Client: My target is a bacterial FeS cluster biogenesis domain-containing protein.

Target sequence: MFGLTTDEVKVTAAAREHLKRVVGGHAGLRLMILKGKGCGGNEYDLRGVTNDTIDPTDDRLEVEEGLTIFIPKTDVLMLFGTTIDYVEDSVGNRRIEIINPNEKGKCGCGLSVSF

Starting 82-residue minibinder: SREEIVEAVVRELEEILREHGRSMSRMDKLELFQEAFLRLEDAGLMSRRVMERMLRIAARYDPELYRIVRLFYDRYLAEASQ

A model of the two together, with the target as the first chain:
Amino acid sequence: MFGLTTDEVKVTAAAREHLKRVVGGHAGLRLMILKGKGCGGNEYDLRGVTNDTIDPTDDRLEVEEGLTIFIPKTDVLMLFGTTIDYVEDSVGNRRIEIINPNEKGKCGCGLSVSF
Amino acid sequence: SREEIVEAVVRELEEILREHGRSMSRMDKLELFQEAFLRLEDAGLMSRRVMERMLRIAARYDPELYRIVRLFYDRYLAEASQ
């Protein structure tokens, strides 16, 4: 466990509200990096986990009551400074956006969501 | 020996950065440091002395890499004290 806090991986108020609904009956959500996808940037995967499927070696980001984000220990350092936001595009669609300042370029990295 | 394992991991980290560091993204460098840390931590070989060696290596290649690795180590030490 590497001791991530919301100082290192920020979750906006809009994202917290949305993700708490997405968690539903799960123990939390697992965020991991999908290396080498897309326009030379990374893609991200966000999926629900239950108490039976938690990897005990994952780092735990206790965002707030009802929302815990689990991060594979191999991904922790690469996520420092990341912001998880919930945004609306120009046509009204809403989605979680992962903004990682450690990535170079402006290619929009995709997010895969599974529950 | 334990000292030989530490030297091998830290030297490999340094050699990869020396050979490829100019072509590596910050994400690639962070992954490399994460992997080295985990190898040493899983073996019970992580220490303040080893952390400081790895920080000196980070400082040679990217000031932001150094800052992130430093913050990571500070958080790791705080958690280990619980």

What is the site like?

Consultant: Binder helices 2 and 4 cover a hydrophobic patch of target Phe2, Leu77, Met78 and Phe80, edged by Glu8, Lys35, Lys73 and Asn102. All structures and binding effects here are computed predictions, not laboratory measurements.

Client: Take binder edits Arg75His and Glu79Thr. Arg75 forms a salt bridge with target Glu8, and Glu79 touches target Phe2 and Gly3.

Consultant: The pair is expected to give a weaker binder. His75 hydrogen-bonds to the target's Phe2 and Gly3 backbone, while Thr79 only grazes Phe2. Losing the bridge may matter, but neither edit is isolated.

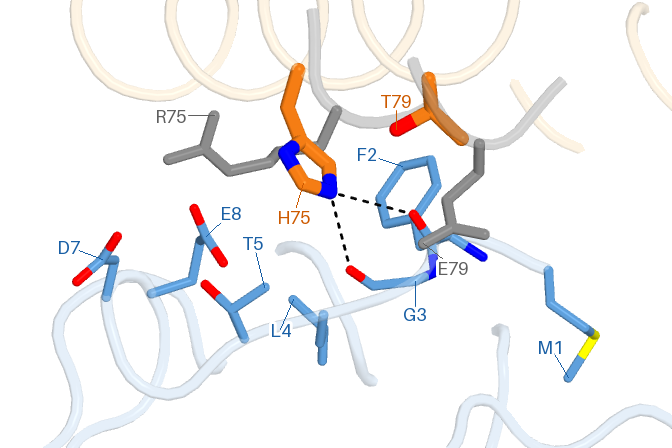
Arg75His and Glu79Thr near target Phe2, Gly3 and Glu8, with old side chains gray, new ones orange and target residues blue. Here and below, any dashes link polar atoms that lie close in one sampled model; only those that persist from model to model count as bonds in the text.

Client: What about Asp28Glu? Asp28 pairs with target Lys35.

Consultant: Predicted binding is about the same, so the starting design stays. Glu28 finds no lasting contact, suggesting that this salt bridge contributes little.

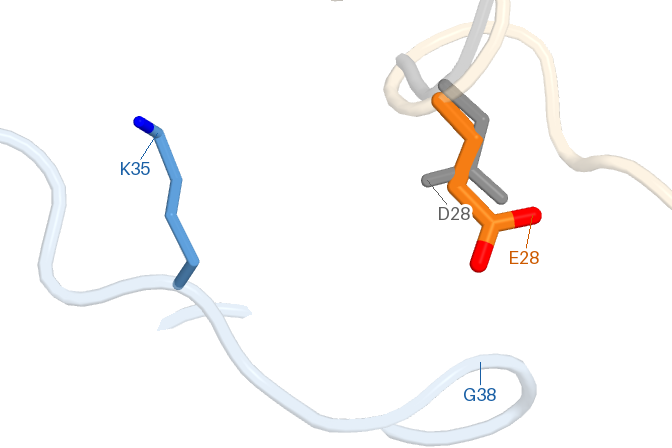
Asp28Glu near target Lys35 and Gly38.

Client: And Gln34Tyr? Gln34 hydrogen-bonds to the backbone of target Lys73 and Leu77 and touches Thr74.

Consultant: Expect a much weaker binder, with no reliable placement on the target. A bulky ring probably cannot reproduce the amide's backbone bonds.

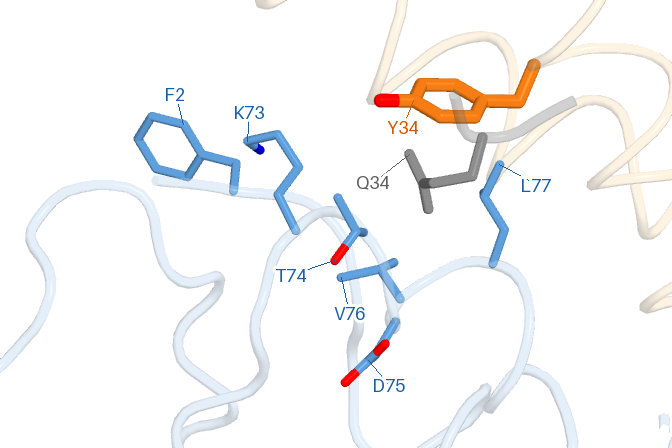
Gln34Tyr near target Lys73, Thr74 and Leu77.

Client: Ile68 rests against target Leu77 and Phe80. What does Ile68His do?

Consultant: It is expected to weaken binding. His68 keeps Phe80 and hydrogen-bonds to target Asn102, but leaves Leu77. A polar ring may suit this greasy surface less well.

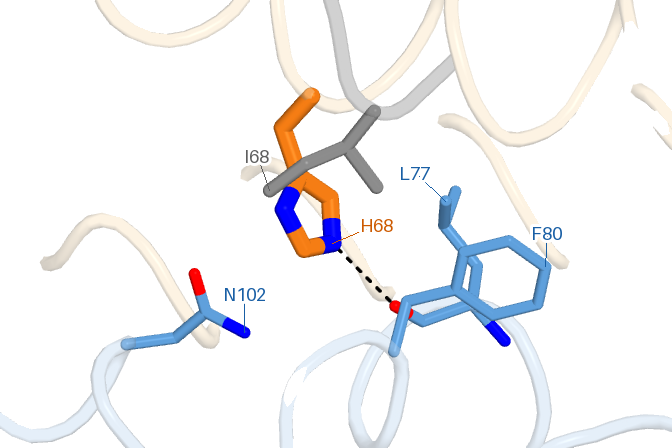
Ile68His near target Leu77, Phe80 and Asn102.

Client: How about Leu30Val with Arg75Lys? Leu30 contacts target Leu77, Met78 and Asn102, while Arg75 bridges to Glu8.

Consultant: This is expected to be a far weaker binder. No dependable arrangement emerges. Both side chains lose reach, but this round cannot separate their effects.

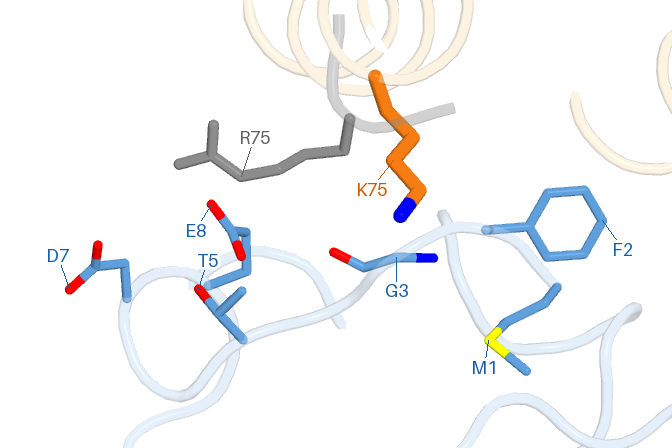
Arg75Lys near target Phe2 and Glu8, with the variant laid onto the earlier design's pose.

Client: Then Leu30Met alone, at those same leucine contacts?

Consultant: Much weaker binding is predicted, again without a trustworthy pose. Methionine is also hydrophobic, so shape seems to matter here.

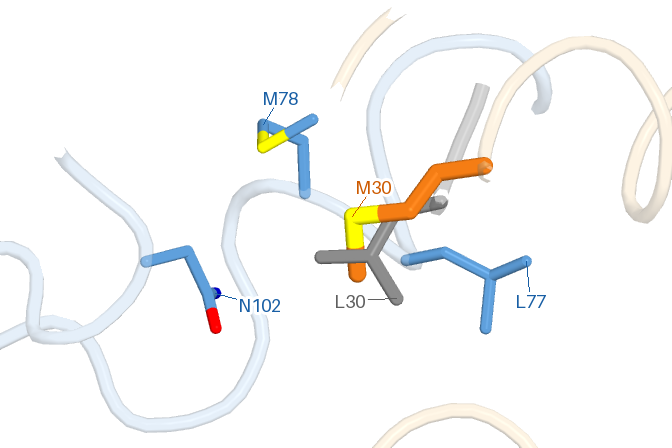
Leu30Met near target Leu77, Met78 and Asn102.

Client: Consider Phe72Gly with Arg75Ile. Phe72 lies against target Phe2, Val76, Leu77 and Phe80, and Arg75 pairs with Glu8.

Consultant: A far weaker binder is expected, and its position is uncertain. Removing both a well-surrounded ring and a charge could explain it, and glycine may also loosen the helix.

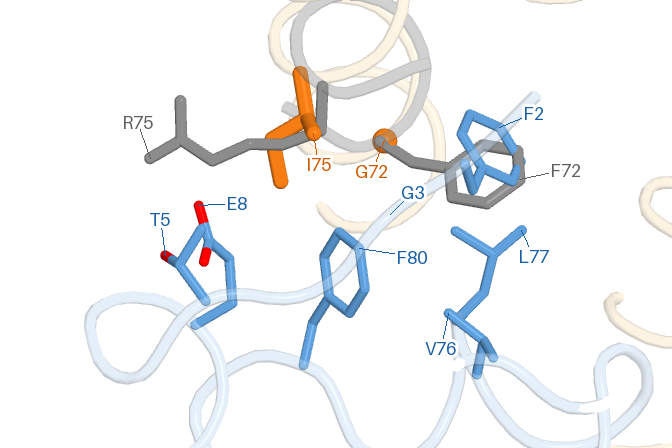
Phe72Gly and Arg75Ile near target Phe2, Glu8, Leu77 and Phe80.

Client: What of Glu31Gly? Glu31 bridges to target Lys35 and touches Met78.

Consultant: It is expected to be a stronger binder and becomes the best design so far. Gly31 hardly reaches Met78, but hydrogen bonds appear elsewhere: binder Ser23's backbone to target Lys104, and binder Arg26 to target Asn102 and the Pro101 backbone. Dropping the side chain may let the binder settle against that loop.

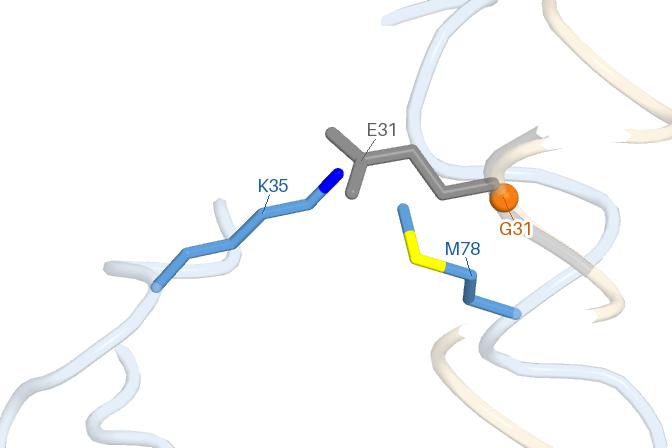
Glu31Gly near target Lys35 and Met78.

Client: On that design, Ser23Arg with Tyr76Phe? Ser23 bonds to target Lys104, and Tyr76 touches target Phe2.

Consultant: Predicted binding falls sharply. Phe76 still meets Phe2, but Arg23 has no stable partner, and binder Arg26 loses its new hydrogen bonds. Disturbed loop contacts are a plausible cause, though either edit could contribute.

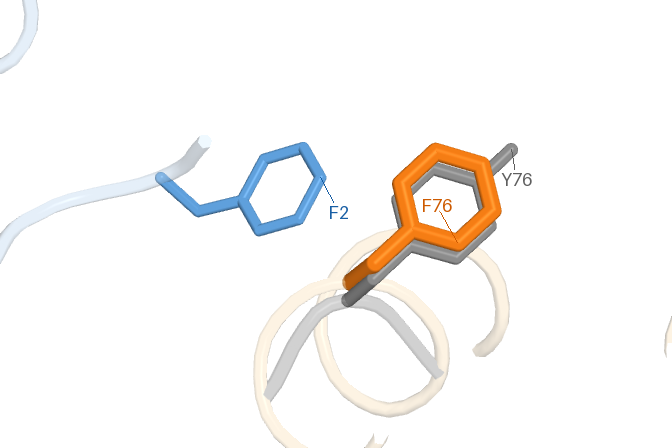
Tyr76Phe beside target Phe2.

Client: And Arg75Lys by itself, at the bridge to target Glu8?

Consultant: That is expected to make a weaker binder. Lys75 keeps the bridge and adds contacts with target Phe2, Gly3 and Leu4, yet the binder loses contacts with target Pro101 and Lys104. Charge alone is apparently insufficient.

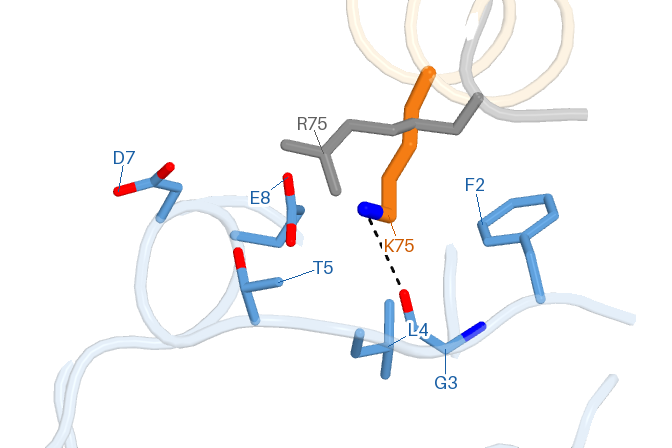
Arg75Lys near target Phe2, Gly3, Leu4 and Glu8.

Client: What about Leu38Asn with Leu71Val? Leu38 touches target Lys73 and Thr74, and Leu71 touches target Phe80.

Consultant: A stronger binder is expected, so both join Glu31Gly in the best design so far. Asn38 hydrogen-bonds to the Lys73 backbone, and Val71 retains Phe80. Target Phe2 trades binder Phe37 and Tyr76 for Arg75. The new bond may help, but neither edit can take sole credit.

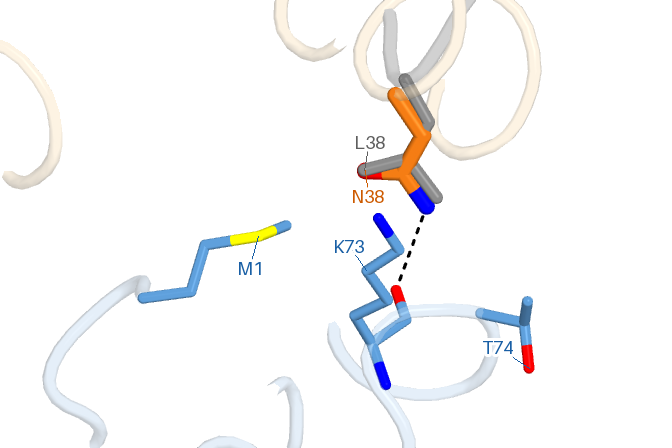
Leu38Asn near target Lys73 and Thr74.

Client: Leu30 still sits against target Leu77, Met78 and Asn102. How does Leu30Ile fare?

Consultant: It is expected to be a much weaker binder. Ile30 keeps those partners, but binder Ser25 loses target Lys104, Arg26 its bond to Asn102, and Met27 its contact with target Ile33. Branching nearer the backbone may disturb a fit that needs leucine's exact shape.

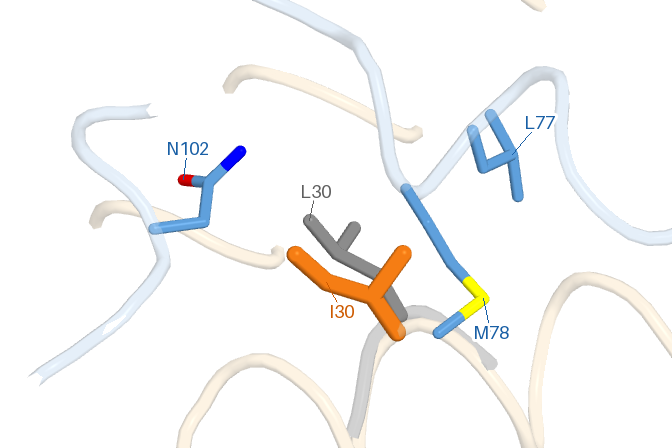
Leu30Ile near target Leu77, Met78 and Asn102.

Client: And Asn38Gln with Arg75Gln? Asn38 bonds to target Lys73, while Arg75 engages target Phe2, Gly3 and Glu8.

Consultant: Together they are predicted to weaken binding greatly. Gln38 touches Lys73 without the hydrogen bond, and Gln75 keeps only the Gly3 backbone bond. Binder Phe72 also loses target Val76 and Phe80, so these polar contacts may help seat the hydrophobic ones.

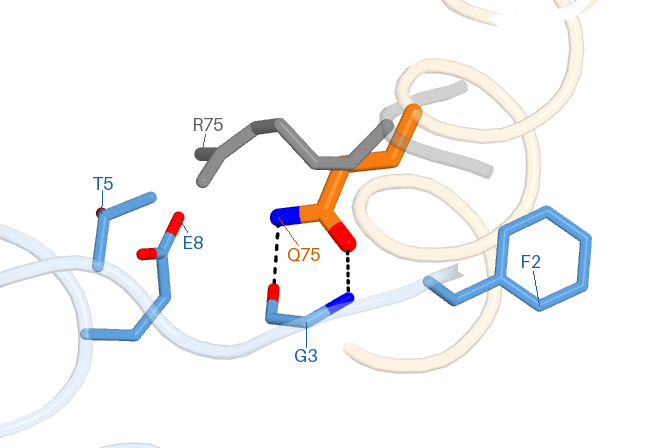
Arg75Gln near target Phe2, Gly3 and Glu8.

Client: Consider Met27Ser with Leu30Met. Met27 contacts target Ile33, Met78, Glu103 and Phe115 and shares a backbone hydrogen bond with Asn102. Leu30 meets target Leu77, Met78 and Asn102.

Consultant: Expect a far weaker binder. The pose moves, with Ser27 engaging only Asn102 and Met30 lying on target Leu77 and Phe80. Neither covers Met78, and the lost hydrophobic packing is probably costly.

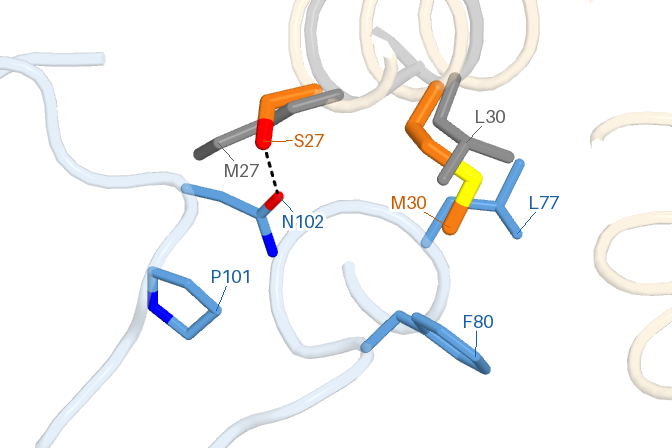
Met27Ser and Leu30Met near target Leu77, Phe80 and Asn102, with the old binder laid onto the new pose.

Client: From those same contacts, what about Met27Gln with Leu30Ala?

Consultant: This too is expected to bind much more weakly. The binder shifts: Gln27 touches target Lys35 and Phe115 and hydrogen-bonds to target Asn42, while Ala30 keeps Leu77 and Met78. Both lose Asn102, as does binder Arg26, which suggests a poorer hold on that loop.

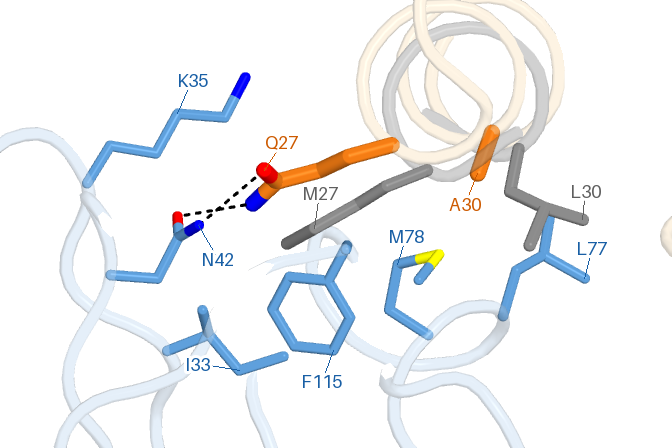
Met27Gln and Leu30Ala near target Lys35, Asn42, Met78 and Phe115, with the old binder laid onto the new pose.

Client: Binder Asp42 bridges to target Lys73, and Ile68 now touches just target Phe80. What do Asp42Asn and Ile68Leu do?

Consultant: The expectation is a much weaker binder. Leu68 keeps Phe80, but the neutral asparagine scarcely meets Lys73, and hydrogen bonds to target Asn102 disappear. The missing charge pair may be part of the cause.

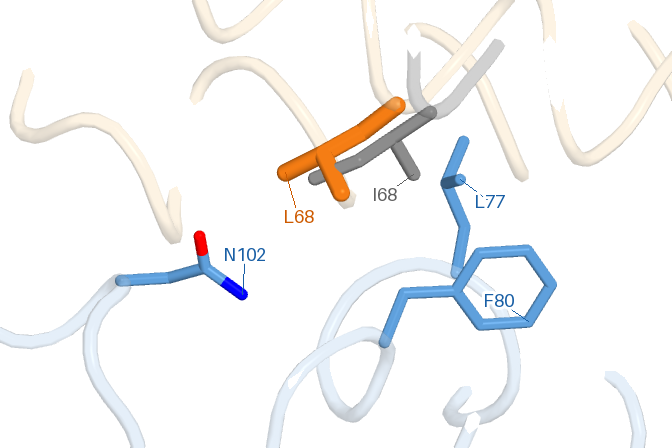
Ile68Leu near target Leu77, Phe80 and Asn102.

Client: And Ile68Leu alone, at that Phe80 contact?

Consultant: It is expected to be a weaker binder, though less severely, implying that Asp42Asn adds harm in the previous round. Leu68 only brushes target Leu77, Phe80 and Asn102, and binder Met27 loses its backbone bond. Isoleucine's shape seems to fit better than leucine's or histidine's.

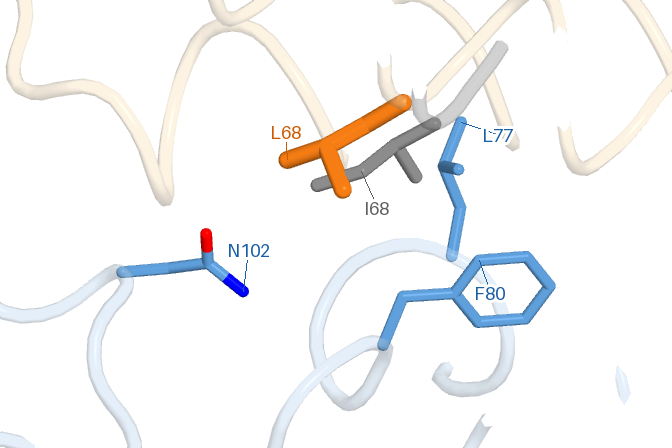
Ile68Leu alone near target Leu77, Phe80 and Asn102.

Client: Which design is best overall?

Consultant: The one carrying Glu31Gly, Leu38Asn and Leu71Val. It is expected to be a much stronger binder than the start, with a confidently predicted interface.

Final sequence: SREEIVEAVVRELEEILREHGRSMSRMDKLGLFQEAFNRLEDAGLMSRRVMERMLRIAARYDPELYRIVRVFYDRYLAEASQ

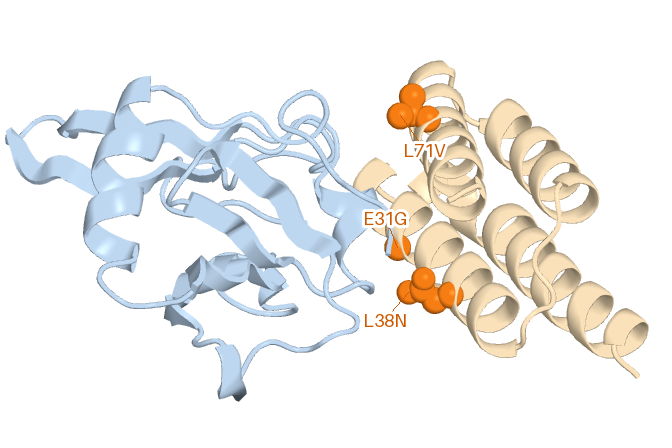
The final complex, with the target pale blue, the binder pale orange and side chains that differ from the start as orange spheres.

Client: So what does this target want?

Consultant: The predictions favor closely fitted hydrophobic side chains on the binder: Leu30 against target Leu77 and Met78, and Ile68 and Val71 against target Phe80. Binder Met27 and Phe72 spread across neighboring hydrophobic surfaces, although their evidence, like Val71's, comes from paired edits.

Around that center, they favor binder amides Gln34 and Asn38 bonding to the target backbone at Lys73, acidic Asp42 facing that lysine's charge, and arginine at 75 facing target Glu8. Glycine is preferred to glutamate at binder position 31, and bridges to target Lys35 look dispensable.

They argue against a bulky ring at 34 and even conservative swaps at 30, 68 or 75. Many designs predicted to bind more weakly also lose contact with the target loop from Pro101 to Lys104, so avoid edits that loosen it, even from a distance.